Q: What chemical problem does this site pose?

A: The target, a bacterial trehalase-like N-terminal domain-containing protein, presents strands whose backbone groups need hydrogen-bond partners, beside oily side chains and charged loops. A binder must satisfy the polar groups while covering the oily ones. All structures and binding outcomes here are computed, and none comes from an experiment.

Q: These are the starting sequences.

Target: MSKPIEEYGFIGNMLSGALVARDGSMDWLCLPRFDSDACFAALLGTSKHGYWRISPTGESNRPSRRYLPHAPILETTFETKGGIVTLVDFMPLSNDPERVDVVRLVQGV

Minibinder, 72 residues: RRILIVPSIRYEKDDDGGKPPVYFYTVVFDEDAPGVEVETRLRARDRRRRIPSEPDPEEAEDFLEIYERIVQ

Backbone model:
């Protein structure tokens, strides 16, 4: 599934990064570095290239997005019949160079 | 408001010969949030990897602490 480039937000940790679509799908991620093989690569074509999607189970309005201040932390807000769901994506810095974490936080309002 | 911690997906690169890096990532949910669905498609070459069924509690608390400091 191909999405327009403007649907993607970026998160990263200075060594690698990920692209997350407005619908909550992480369609690009390389680990541990930008030039590593992709763990998820649906961005390039089809879902068989891998993705990690978190989204409301029902219909929602078009999600809004913002970056939190001073950090590459992407917040996606879904307005649904059951309430508001916030998805927060970030890659925390780690003292261990052999470890890269990708965190996706789901929060209700 | 509560932050729900759900089983994390930990991902170890499967390759044929090099030094495999160890990759981890965590999904954290708020219990009070409306229902969400999690859909994960691994690439065919990665499907043999184990996916941990539970997060390490200390790691999850560390990530939550980082998040809470940022939003304050």
């Amino acid at each position: 599934m191909s999405k327009p480039i403007e649907e993607y937000g970026f998160i990263g940790n200075m060594l690698s990064g990920a692209l997350v679509a407005r619908d909550g799908s992480m369609d690009w991620l390389c680990l541990p570095r930008f030039d590593s093989d992709a763990c998820f690569a649906a961005l390039l074509g089809t879902s068989k290239h891998g993705y990690w999607r978190i989204s409301p189970t029902g219909e929602s309005n078009r999600p809004s997005r913002r970056y939190l201040p001073h950090a590459p932390i992407l917040e996606t807000t879904f307005e649904t019949k059951g309430g508001i769901v916030t998805l927060v994506d970030f890659m925390p810095l780690s003292n261990d160079p052999e470890r890269v974490d990708v965190v996706r936080l789901v929060q209700g309002v | 408001r509560r932050i729900l911690i759900v089983p994390s997906i930990r991902y170890e690169k499967d390759d044929d010969g090099g030094k495999p890096p160890v990759y981890f990532y965590t999904v954290v949910f708020d219990e009070d949030a409306p229902g969400v669905e999690v859909e994960t498609r691994l690439r065919a070459r990665d499907r043999r990897r184990r996916i941990p069924s539970e997060p390490d509690p200390e790691e999850a608390e560390d990530f939550l602490e980082i998040y809470e400091r940022i939003v304050q």

Each variant alters the binder and is compared with the best design so far. What does p.Arg41Tyr + p.Glu59Phe do?

A: It is predicted to be harmful. Binder Arg41 lies against target Gly50 and Tyr51, and binder Glu59 forms a salt bridge with target Arg99, which phenylalanine cannot do. The variant has no reliable placement, so neither substitution can be singled out.

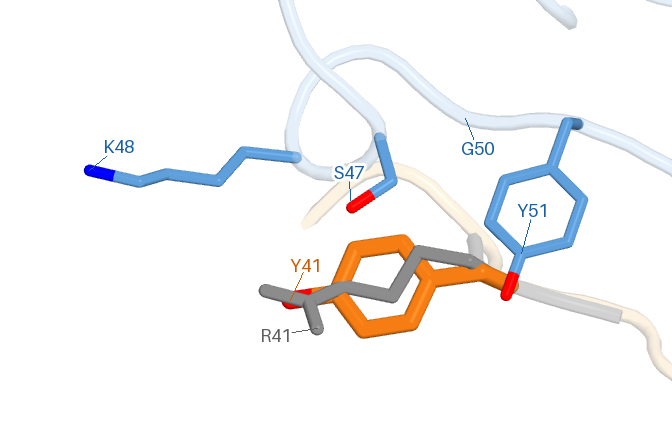
Binder p.Arg41Tyr near target Gly50 and Tyr51, with the old side chain gray, the new one orange and target residues blue. Throughout, dashed lines are the polar contacts of just the one model drawn; only those that persist from model to model count as bonds in the text.

Q: And p.Ile9Phe + p.Thr40Leu, in the first and third strands?

A: These are predicted to be tolerated. Leucine covers target Phe40 and Trp52 as threonine does. Binder Ile9 only grazes that tryptophan, and phenylalanine finds no lasting partner.

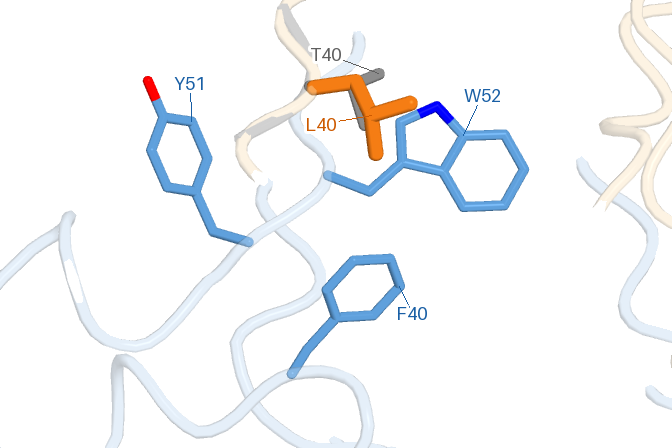
Binder p.Thr40Leu beside target Phe40 and Trp52.

Q: What about p.Ile9Val + p.Phe63Ala?

A: By the model, binding is about as likely. Binder position 9 stays disengaged. In the helix, Phe63 spans target Pro92, Asp101 and Val103, while alanine reaches only the valine, so the ring seems dispensable here.

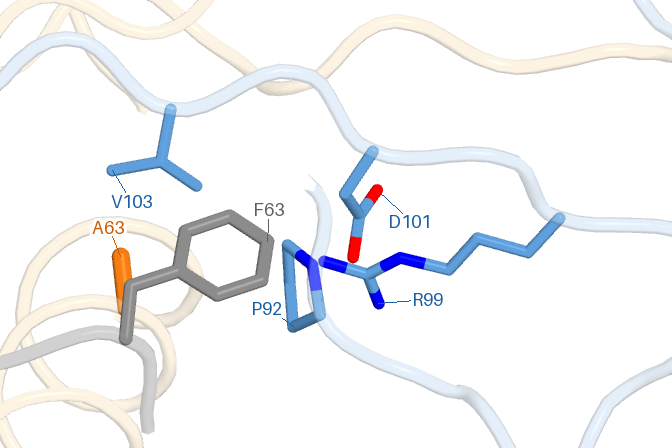
Binder p.Phe63Ala near target Pro92, Asp101 and Val103.

Q: How does p.Glu39Ala + p.Tyr67Asn fare?

A: It is less likely to bind, by the model. Binder Glu39 hydrogen-bonds to target Tyr51 and pairs with Arg53's charge. Binder Tyr67 covers target Val88, Phe90 and Leu105 and hydrogen-bonds to Gln107. Losing either could matter, but the resulting complex is too uncertain to interpret.

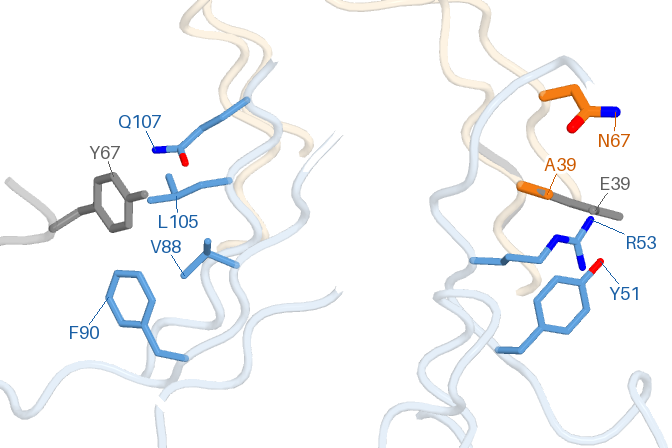
Binder p.Glu39Ala + p.Tyr67Asn with target Tyr51, Arg53, Phe90 and Leu105.

Q: And p.Arg1Met + p.Phe29Leu?

A: The pair is predicted to be harmless. Binder Met1 settles against target Gln107, while Leu29 keeps phenylalanine's contact with target Val106 but loses Ile54.

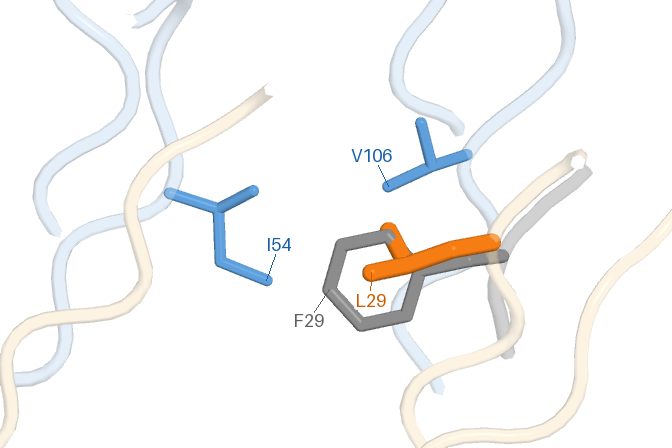
Binder p.Phe29Leu beside target Ile54 and Val106.

Q: What happens with p.Arg10Ile + p.Glu39Met?

A: The predicted chance of binding hardly moves. Neither residue at binder position 10 holds the target. Met39 gives up the Tyr51 contacts and Arg53 salt bridge but keeps its backbone bond to target Arg53, suggesting the charge is optional.

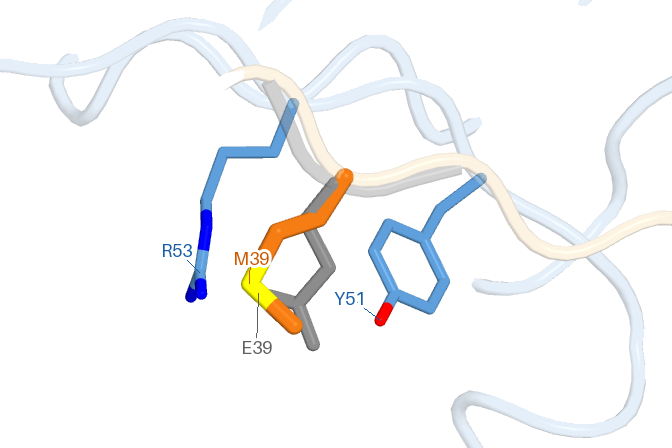
Binder p.Glu39Met beside target Tyr51 and Arg53.

Q: What of p.Ala33Glu + p.Val38Ala?

A: This is predicted to be damaging. Binder Ala33 skims target Gln107 and Gly108, and Val38 rests on target Ile54. The added charge or the reduced oily cover could be responsible; the model offers no dependable arrangement.

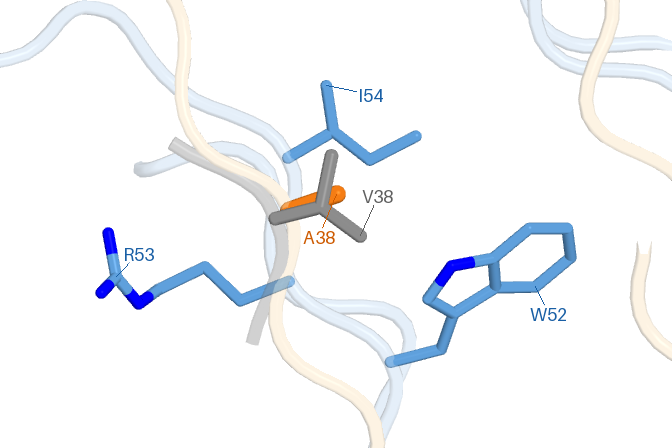
Binder p.Val38Ala near target Ile54.

Q: And p.Ala33Leu + p.Pro34Ser, both in a loop?

A: They are predicted to be tolerated. Binder Leu33 makes no stable contact, and Ser34 trades proline's contacts with target Gly82, Gly83 and Val85 for a brush with Thr57. New backbone bonds from binder Tyr23 may compensate.

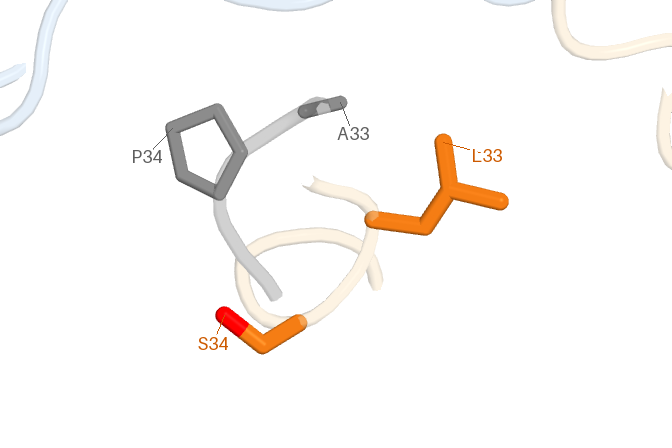
Binder p.Ala33Leu + p.Pro34Ser, the old binder overlaid on the new pose, with no target residue close enough to draw.

Q: How about p.Gly35Thr + p.Phe63Ile?

A: The model finds binding no more or less likely. Binder Thr35 preserves the backbone bonds to target Thr57, and Ile63, like alanine earlier, retains only target Val103. The starting design remains the best so far.

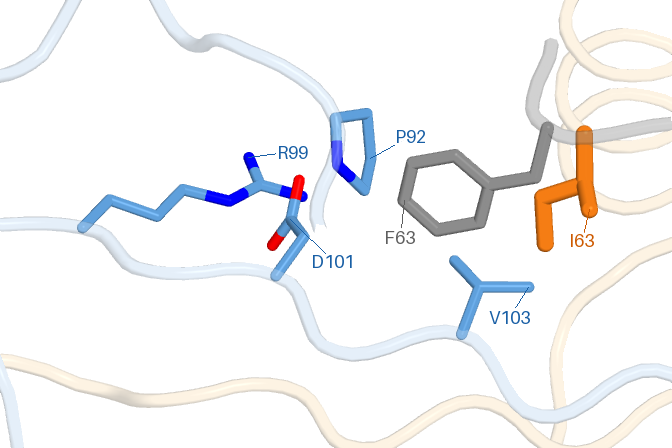
Binder p.Phe63Ile near target Pro92, Asp101 and Val103.

Q: What does p.Pro7Tyr + p.Tyr11Trp do in the first strand?

A: It is far more likely to bind, by the model, and becomes the best design so far. The binder shifts, and its first strand runs along the target edge originally paired with its second. Binder Pro7 has no steady partner, whereas Tyr7 covers target Trp52, Ile54 and Val106 and bonds to Arg104's backbone. Binder Tyr11 touches target Cys39, whereas Trp11 lies against target Leu31, Pro32 and Glu98 through Val100, bonding to Val100's backbone.

Proline lacks a backbone NH, so replacing it plausibly frees the strand to pair, while both rings bury oily surface. Their separate contributions are unknown.

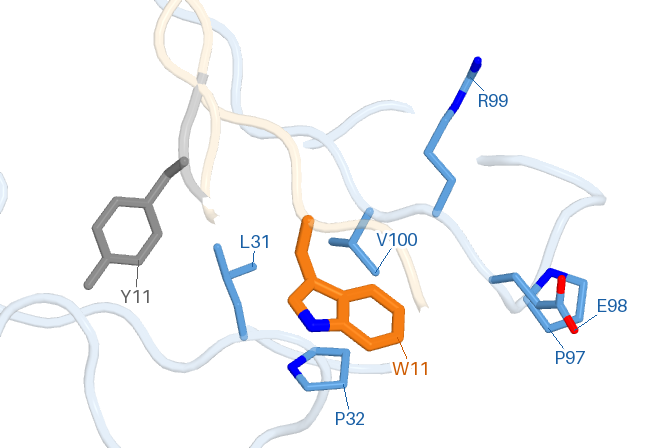
Binder p.Tyr11Trp near target Leu31, Pro32 and Val100, the old binder overlaid on the new pose.

Q: From there, what about p.Trp11Arg + p.Arg41Gln?

A: It is predicted to be severely damaging. Binder Arg11 loses tryptophan's contacts and makes just a backbone bond to target Glu98. Gln41 keeps arginine's contacts, which suggests the missing ring is the main problem.

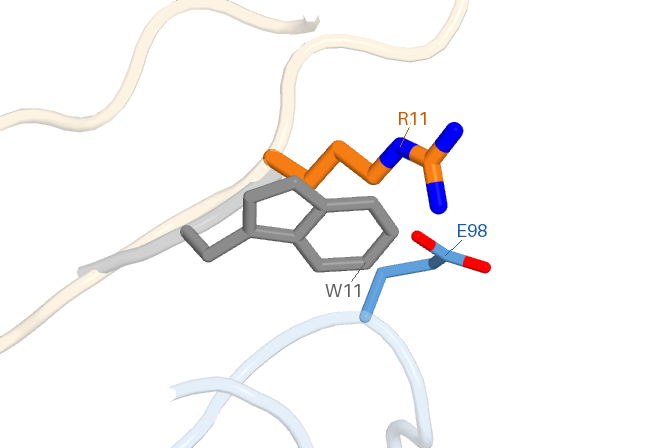
Binder p.Trp11Arg near target Glu98, the old binder overlaid on the new pose.

Q: And p.Arg2Lys + p.Leu4Trp?

A: Together they are predicted to be harmless. Binder positions 2 and 4 keep their backbone bonds to target Gly108 and Val106, respectively, and tryptophan touches the same residues as leucine. Backbone pairing seems to matter most here.

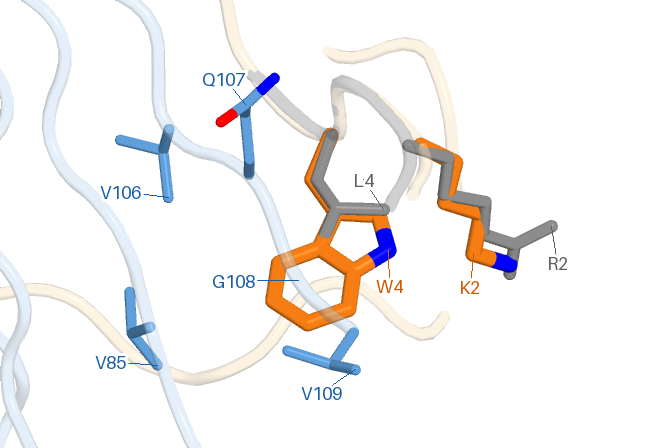
Binder p.Arg2Lys + p.Leu4Trp along target Val106 through Val109.

Q: What about p.Arg10Val + p.Phe63Ala?

A: This variant is much less likely to bind, by the model. In the shifted pose, binder Arg10 lies against target Arg99 and forms a salt bridge with Asp101; valine does neither. Binder Ala63 again reaches only target Val103. Both positions accepted changes in the old pose, so either or both may have become important.

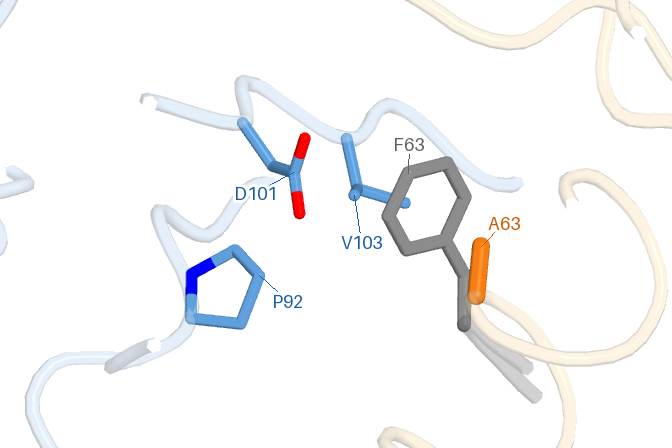
Binder p.Phe63Ala with target Pro92, Asp101 and Val103.

Q: How does p.Trp11Phe + p.Arg41His compare?

A: It is predicted to be harmful. Binder Phe11 keeps target Leu31, Pro32 and the Val100 backbone bond, but no longer covers Glu98 through Val100. Binder His41 loses target Gly50 and adds a hydrogen bond to Tyr51. A smaller ring may fill the site less well, though position 41 changes too.

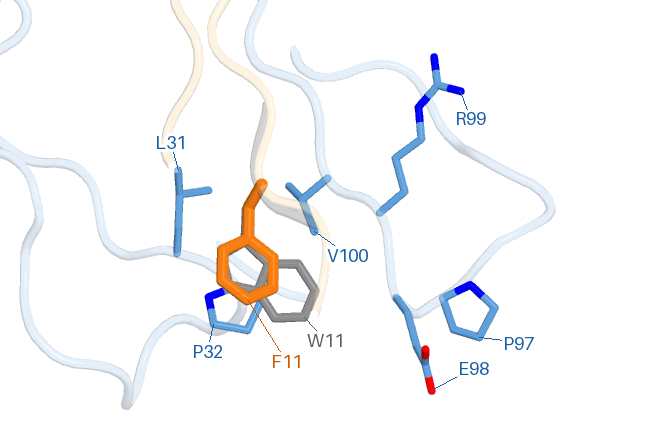
Binder p.Trp11Phe among target Leu31, Pro32, Glu98 and Arg99.

Q: And p.Ser8Val + p.Ile9Leu?

A: These are predicted to be advantageous and are carried forward. Binder position 9 now faces target Phe40 and Trp52, and leucine extends that contact to Val102. Binder Val8 is looser against target Val103 than serine, but valine favors strands. Either oily fit or strand stability could explain the gain.

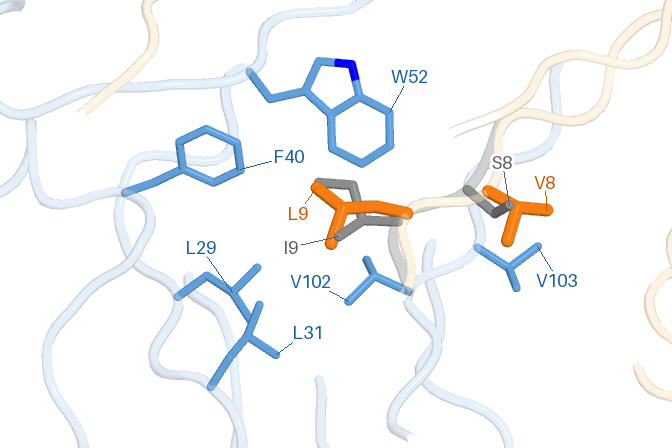
Binder p.Ser8Val + p.Ile9Leu near target Phe40, Trp52, Val102 and Val103.

Q: What about the loop substitutions p.Gly35Glu + p.Arg43Ala?

A: They are predicted to be helpful, and both are kept. Binder Glu35 retains the backbone bond to target Thr57. Binder Ala43 still touches target His49 and adds a backbone bond to Cys39. Binder Ala44 and Thr40 gain hydrogen bonds to target Lys48 and Trp52, respectively. A smaller residue may let the loop sit closer, though its effect is not isolated.

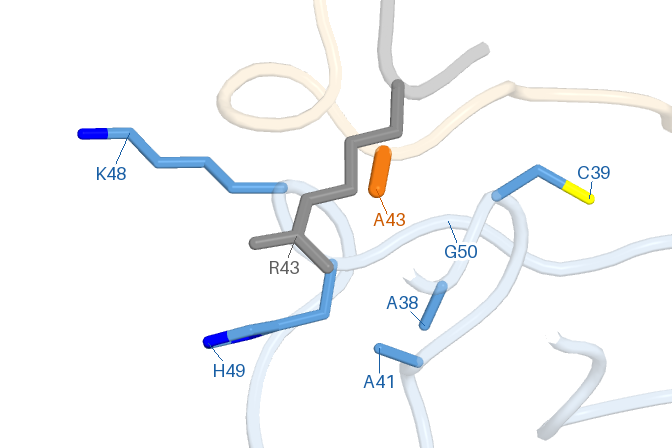
Binder p.Arg43Ala near target Cys39, Lys48 and His49.

Q: And p.Pro21Leu + p.Thr40Met?

A: By the model, binding becomes far less likely. Binder position 21 has no lasting target contact either way. Met40 still covers target Phe40 and Trp52 but loses threonine's hydrogen bond, and binder salt bridges from Lys19 and Glu39 disappear. Leucine was tolerated at position 40 before that hydrogen bond existed, so its loss may matter, as might removing the loop's proline.

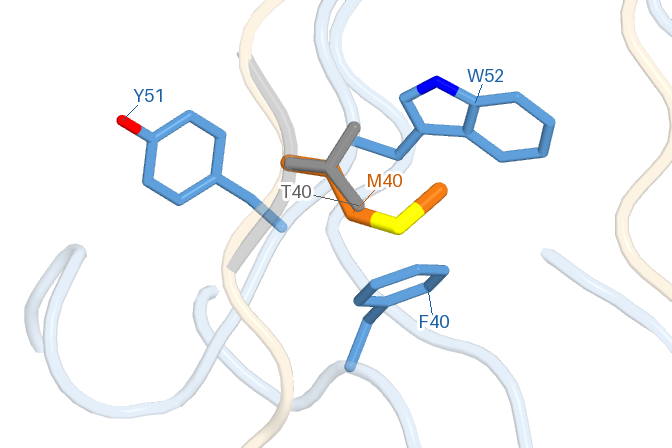
Binder p.Thr40Met beside target Phe40 and Trp52.

Q: Which design is best overall?

A: It carries p.Pro7Tyr + p.Ser8Val + p.Ile9Leu + p.Tyr11Trp + p.Gly35Glu + p.Arg43Ala. By the model, it is far more likely to bind than the start, with a confidently predicted interface.

Final sequence: RRILIVYVLRWEKDDDGGKPPVYFYTVVFDEDAPEVEVETRLAARDRRRRIPSEPDPEEAEDFLEIYERIVQ

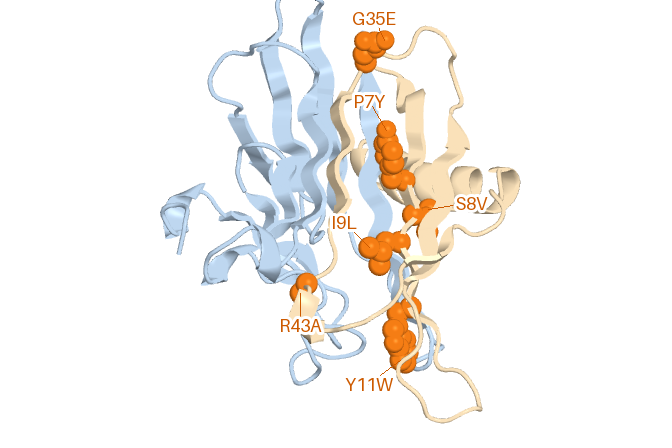
The final complex, with the target pale blue, the binder pale orange and side chains differing from the start as orange spheres.

Q: What does this target want from a binder?

A: The predictions favor backbone pairing along two target stretches, Glu98 to Gly108 and Tyr51 to Thr57. Between them, the binder's Tyr7, Leu9 and Val38 cover the oily patch around target Trp52, while a large ring at binder position 11 fits against target Leu31 and Pro32. The favored design also has an arginine at 10 for target Asp101, a small hydroxyl-bearing residue at 40, a small loop residue at 43, and helix aromatics at 63 and 67.

The predictions argue against proline within the pairing strand and a smaller or charged residue at 11. Removing Arg10 with Phe63, or Thr40 with Pro21, is also disfavored. These preferences all come from paired substitutions, and tolerance in one pose may not carry over to another.